# Designing a minibinder against CheW

The target was the chemotaxis protein CheW from Clostridiaceae.

Target sequence: MSTAGIDDRKVVVFKIGNEEYATNIGQVERILEFQKITKIPDAPDYLKGVTNCLGRIVPVIDLKKRFGLSDTNVSEGSKIIIAKQDQGDIGLIVDTVSEVIDISDEMMTPPPEIIVGIVKKYIKGLINMDTRIIINLNLGRILSFGEREAIEEMIN

Starting binder sequence: GKKMTEEQFAPNLLVIYRKFLIAFKKFMKKAKKSGGPTKENIEELMKDFQKLFNELEKLVEKFIKDNQ

All structures were computed, as was every judgment of whether a mutation strengthened, weakened or maintained binding; nothing was measured.

Variant 1. The starting binder, as the current lead, received L14E, Y17I and K19H. L14 had packed against target I115, I123, L126 and I135, Y17 against target P112 and L126, and K19 had formed a salt bridge with target E19. The modelled interface deteriorated sharply, leaving no reliable pose. Placing a carboxylate among hydrophobic side chains was probably costly, though any of the mutations could have contributed.

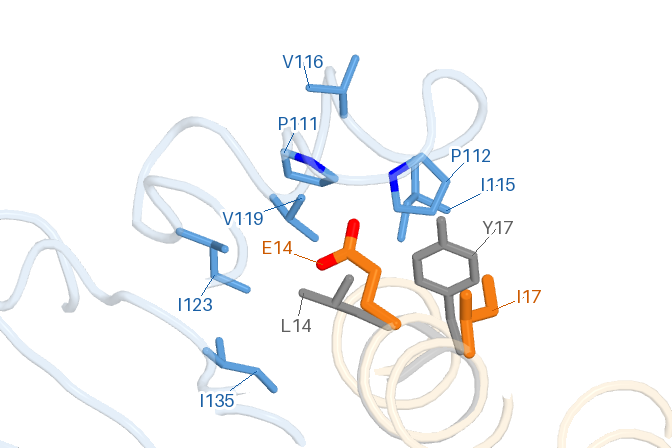
Binder L14E and Y17I overlaid on the earlier pose near target P112, I115 and I123, with old side chains gray, new ones orange and target residues blue. Throughout, dashed lines are the polar contacts of just the one model drawn; some don't hold up in repeat predictions, and the text doesn't count them.

Variant 2. Y17L replaced the ring lying against target P112 and L126, while K29R altered a lysine that paired with target D130 and touched T131. A large predicted loss followed, and the binder could not be placed with confidence. Since arginine keeps the positive charge, the missing ring was the likelier cause.

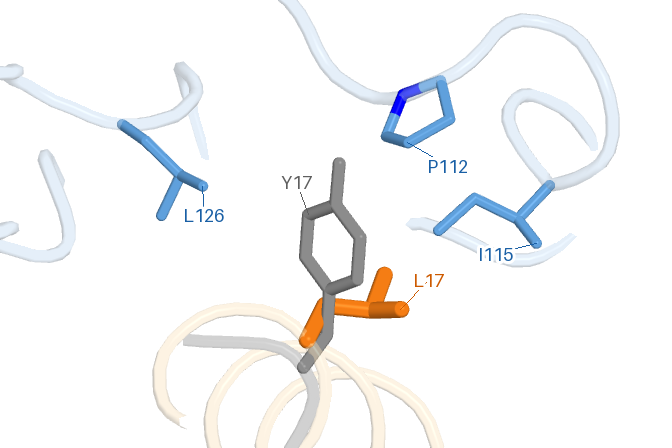
Binder Y17L with target P112, I115 and L126.

Variant 3. Q8E put a negative charge on a side chain that had rested against target F67 and G68. The modelled interface deteriorated, with no dependable pose. Glutamate is about the size of glutamine, so its charge may have been unwelcome beside the aromatic ring and backbone carbonyls.

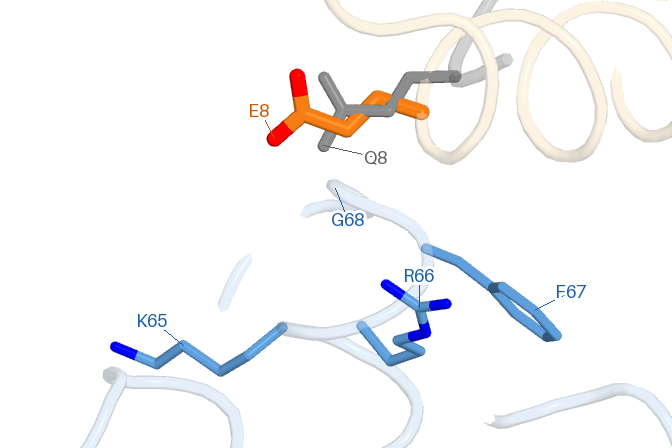
Binder Q8E with target K65, R66, F67 and G68.

Variant 4. E7M substituted a hydrophobic side chain for the glutamate paired with target K121. The result was a predicted loss and an uncertain pose. Methionine cannot form a salt bridge, which suggested that the acidic group mattered.

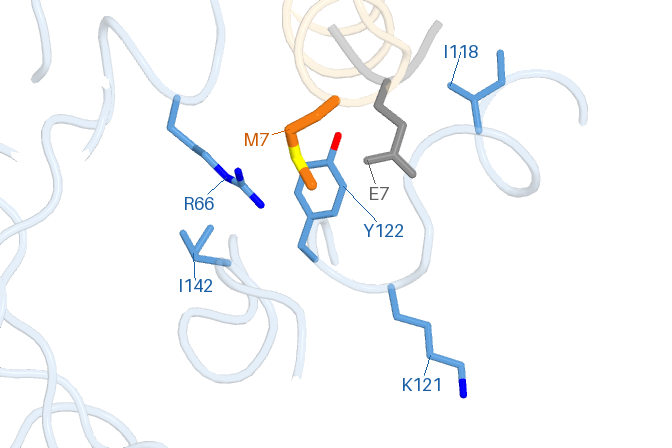
Binder E7M near target R66, K121 and Y122.

Variant 5. A10E was combined with K25Y. A10 had sat against target I115 and I118; K25 had touched target T131 and I133 and hydrogen-bonded to the D130 backbone. The modelled interface deteriorated greatly, and no trustworthy pose emerged. Either a charge beside the isoleucines or a bulky ring beside the target loop could have been responsible.

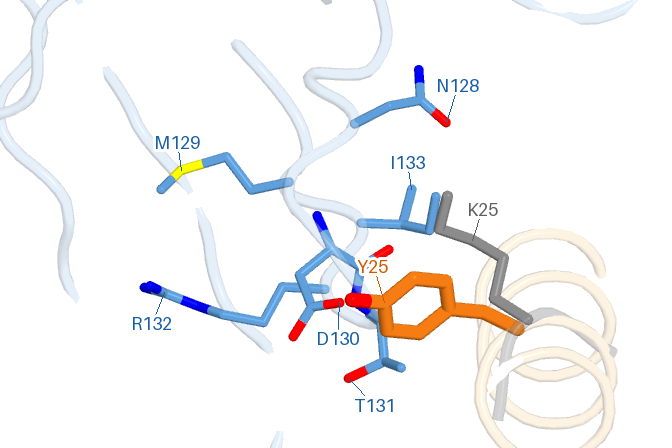
Binder K25Y overlaid on the earlier pose near target D130, T131 and I133.

Variant 6. L14F enlarged the leucine nestled among target I115, I123, L126 and I135, and K25R altered the lysine bonded to the target D130 backbone. The pair gave a predicted loss without a settled pose. Both mutations preserved chemical character, so size or shape may have been the difficulty.

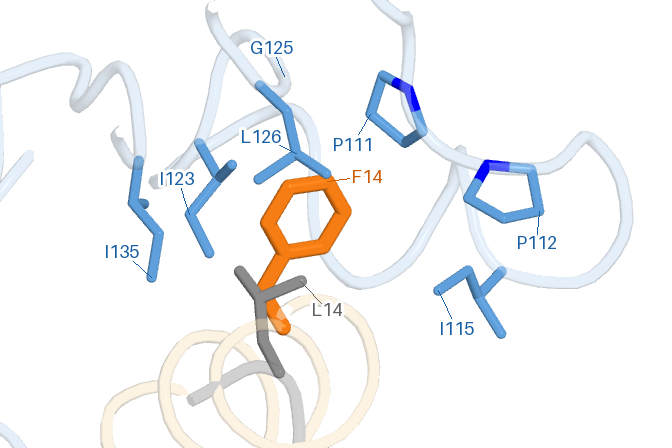
Binder L14F among target I115, I123, L126 and I135.

Variant 7. E7D shortened the partner of target K121, and K29M removed the charge facing target D130. The modelled interface deteriorated, and the binder's placement was unclear. Both salt bridges were plausibly compromised, one through reach and the other through charge.

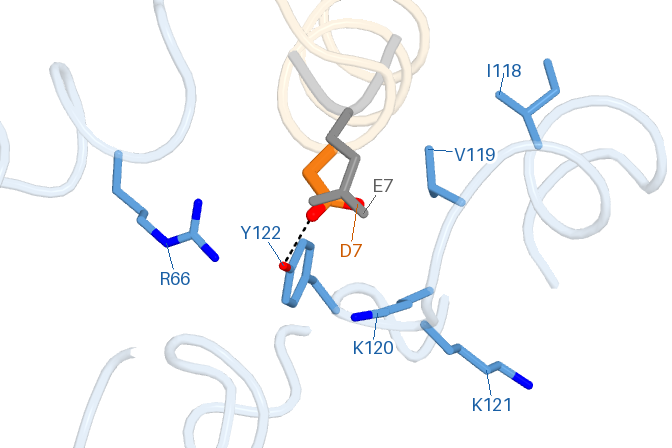
Binder E7D near target R66, K121 and Y122.

Variant 8. I22T made the side chain against target I133 smaller and more polar. This alone brought a large predicted loss, with no credible pose. Threonine keeps the branching of isoleucine, so the lost hydrophobic surface probably mattered.

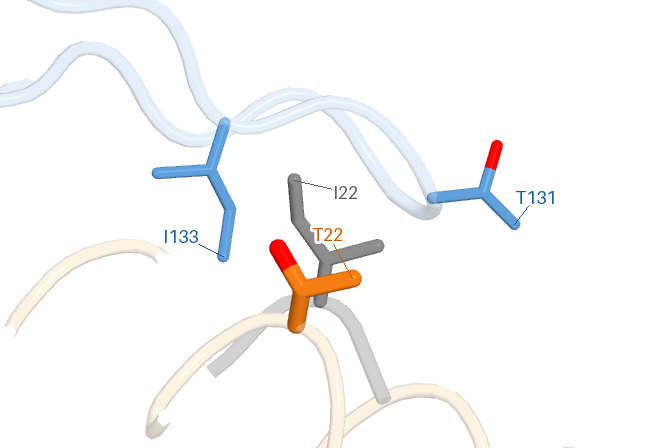
Binder I22T with target T131 and I133.

Variant 9. R18F replaced an arginine that packed against target E19, I133 and I135, formed a salt bridge with E19 and hydrogen-bonded to the I133 backbone. The modelled interface deteriorated severely and yielded no reliable pose. Phenylalanine offers packing but neither polar interaction, a likely explanation.

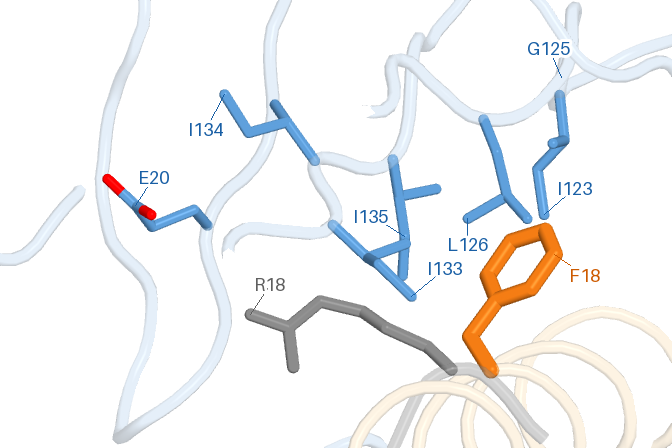
Binder R18F near target L126, I133 and I135.

Variant 10. L14A, R18L and I22A came together. L14 had contacted the hydrophobic patch around target I123, R18 had bonded to target E19 and the I133 backbone, and I22 had touched I133. The predicted loss was large, and the pose unresolved. Packing and polar anchoring were presumably both weakened, in unknown proportions.

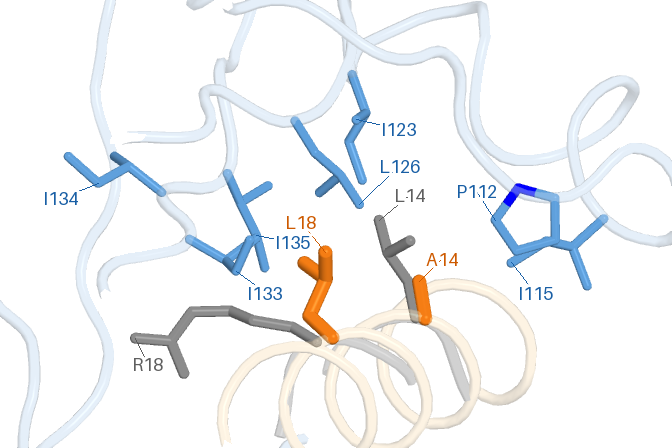
Binder R18L and L14A overlaid on the earlier pose near target I123, I133 and I135.

Variant 11. Y17F removed only the hydroxyl from the ring against target P112 and L126. The modelled interface deteriorated markedly, again without a dependable pose. The contacts did not explain this, since the hydroxyl had no identified hydrogen bond to the target. Evidently an aromatic ring alone was not enough.

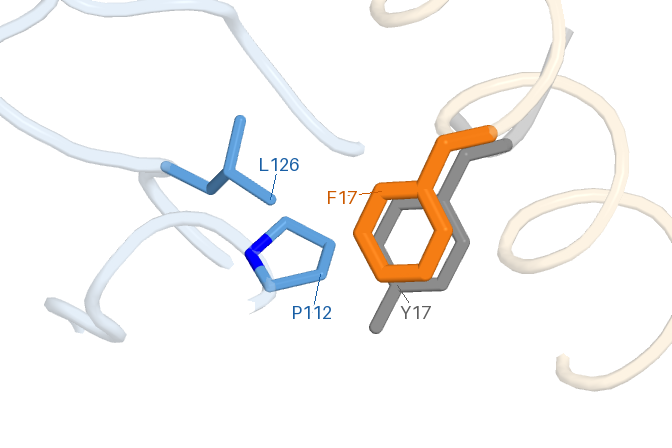
Binder Y17F with target P112 and L126.

Variant 12. Q8L placed a hydrophobic side chain where glutamine had touched target F67 and G68. It produced a predicted gain and became the current lead. L8 packed against target F67 alone. Elsewhere, binder K2 gained a hydrogen bond to the target K65 backbone, while binder E6 lost contact with target I118. Leucine plausibly suited the aromatic ring, although these neighbouring adjustments may also have counted.

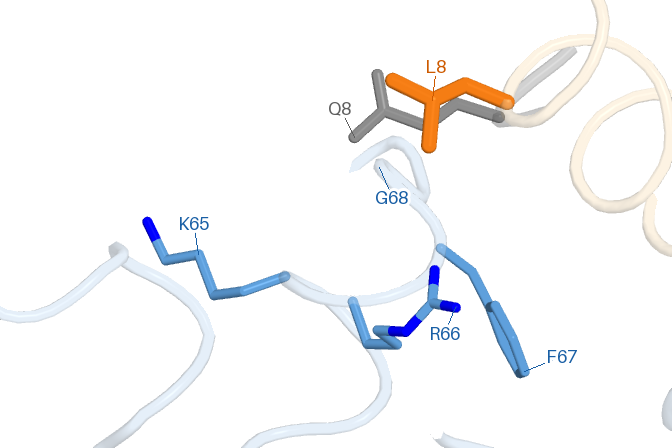
Binder Q8L with target K65, R66, F67 and G68.

Variant 13. P11L replaced a helical proline touching target F67, and K19R altered the lysine paired with target E19. The modelled interface improved, and both mutations entered the current lead. L11 reached target F67, V119, Y122 and I123, while R19 kept the salt bridge. Binder E7 now packed against target I118 and Y122 and hydrogen-bonded to Y122, although binder L14 lost target I135. Broader packing or a more regular helix may have helped, but neither mutation was tested alone.

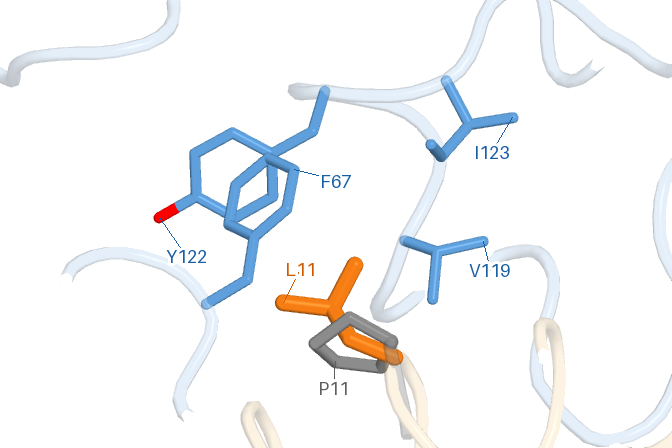
Binder P11L with target F67, V119, Y122 and I123.

Variant 14. A10Q, L11I and K25L were made together. A10 had touched target I115 and I118, L11 had spanned target F67, V119, Y122 and I123, and K25 had bonded to the target D130 backbone. A predicted gain made this the current lead. Q10 lay along target I115 to V119 and hydrogen-bonded to the backbone of G117, I118 and V119. I11 retained only target F67, and L25 packed against target T131 and I133 without the hydrogen bond. Binder E7 gained a salt bridge with target R66, binder L13 reached target I115, and binder L14 exchanged target P111 and L126 for V116. The glutamine amide, which both donates and accepts hydrogen bonds, was a plausible contributor, though its effect was not isolated.

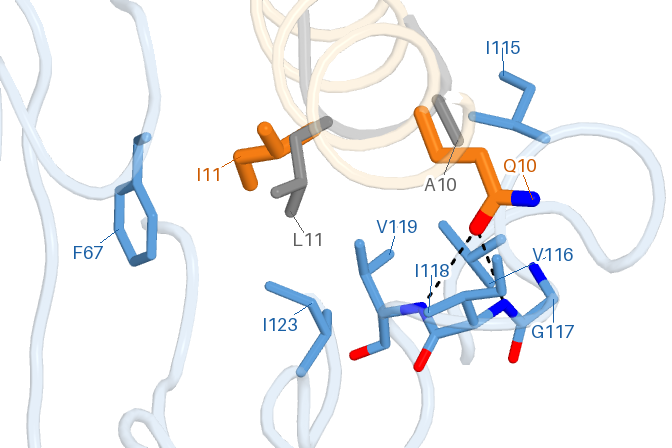
Binder A10Q and L11I with target F67 and I115 to V119.

Variant 15. L8Q restored glutamine where leucine had touched target F67, and R18S shortened the arginine bonded to target E19 and the I133 backbone. The modelled interface deteriorated greatly, and the current lead was kept. The binder shifted: S18 touched only target I135, while Q8 hydrogen-bonded to target R66 and the backbone of K65 and R66. Binder E7 lost its salt bridge with target R66 and approached the like-charged target E147. As in variants 9 and 10, removal of the arginine was a likely cause.

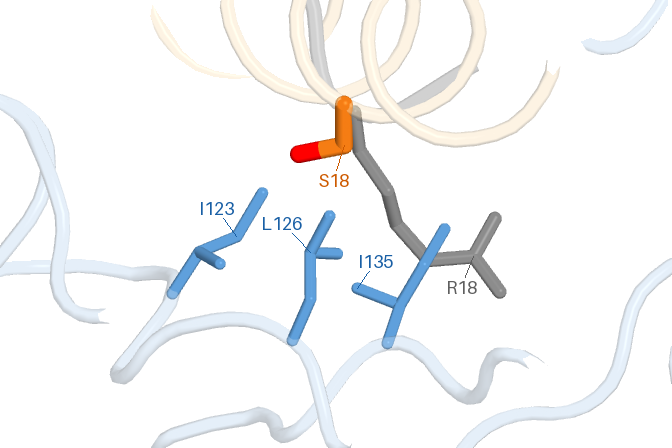
Binder R18S near target I123, L126 and I135, with the previous binder overlaid on the new pose.

Variant 16. L8Q, at the contact with target F67, was combined with K3P and N54K, at binder positions with no steady target contact. The modelled interface held about level, so the current lead stayed. P3 and K54 made no lasting contacts either. Q8 packed against target F67 and G68 and hydrogen-bonded to the K65 backbone, a bond that binder K2 lost. Binder E7 also reached target V119. These exchanges may have roughly cancelled.

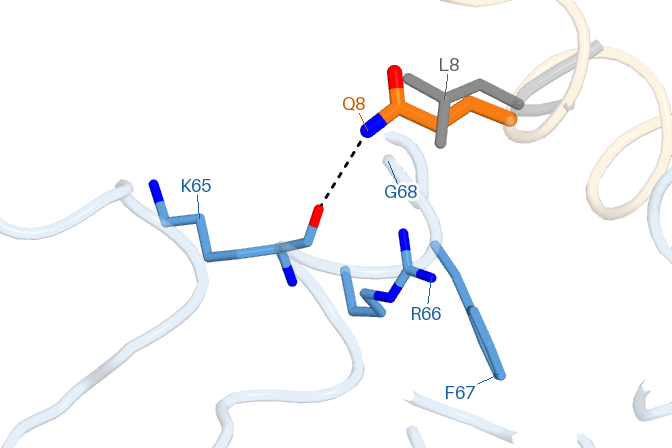
Binder L8Q with target K65, R66, F67 and G68.

Variant 17. L8Q again replaced the leucine against target F67, now with K33E and K65R, neither at a binder position in steady contact with the target. Predicted binding was essentially unchanged, and the current lead was retained. Binder E33 and R65 stayed out of the interface, and the contacts rearranged as in variant 16. Leucine's earlier advantage at position 8 therefore seemed to depend on the surrounding sequence.

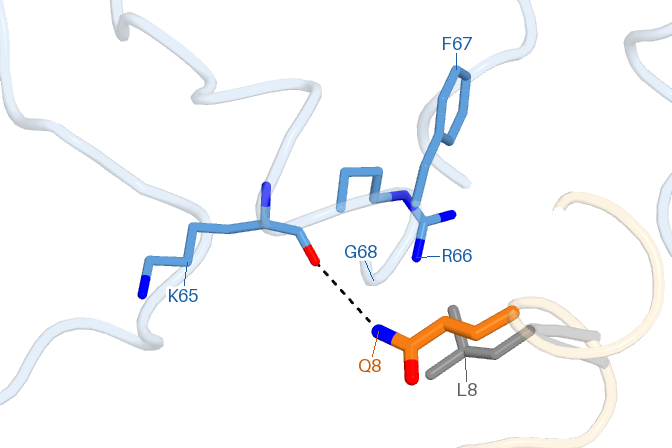
Binder L8Q beside target F67, G68 and K65.

Variant 14 was the best design overall, carrying Q8L, A10Q, P11I, K19R and K25L. It showed a large predicted gain over the starting binder, and its interface was modelled with confidence.

Final binder sequence: GKKMTEELFQINLLVIYRRFLIAFLKFMKKAKKSGGPTKENIEELMKDFQKLFNELEKLVEKFIKDNQ

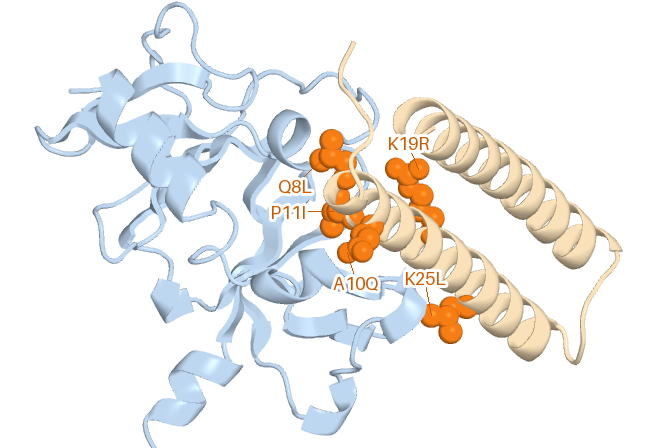
The final complex, with the target pale blue, the binder pale orange and side chains that differ from the start as orange spheres.

The predictions favored a binder whose first helix laid hydrophobic side chains along the target and anchored them with polar bonds. The clearest preferences, each supported by a single mutation, were binder Y17 against target P112 and L126, R18 bonded to target E19 and the I133 backbone, I22 against target I133, and E7 near target R66, K121 and Y122.

Evidence from combined mutations also favored binder Q10 along the target G117 to V119 backbone, leucine or isoleucine at 11 against target F67, L14 in the patch around target I123, and positive charges at 19 and 29 facing target E19 and D130. Leucine was accommodated at binder position 25, and position 8 accepted leucine or, in the later design, glutamine.

The predictions argued against glutamate at binder position 8, a small or polar side chain at 22, and replacing E7, Y17 or R18, even with as close a match as Y17F. Glutamate at 10 or 14, resizing L14, and tyrosine or arginine at 25 were also suspect, though each was seen only alongside other mutations.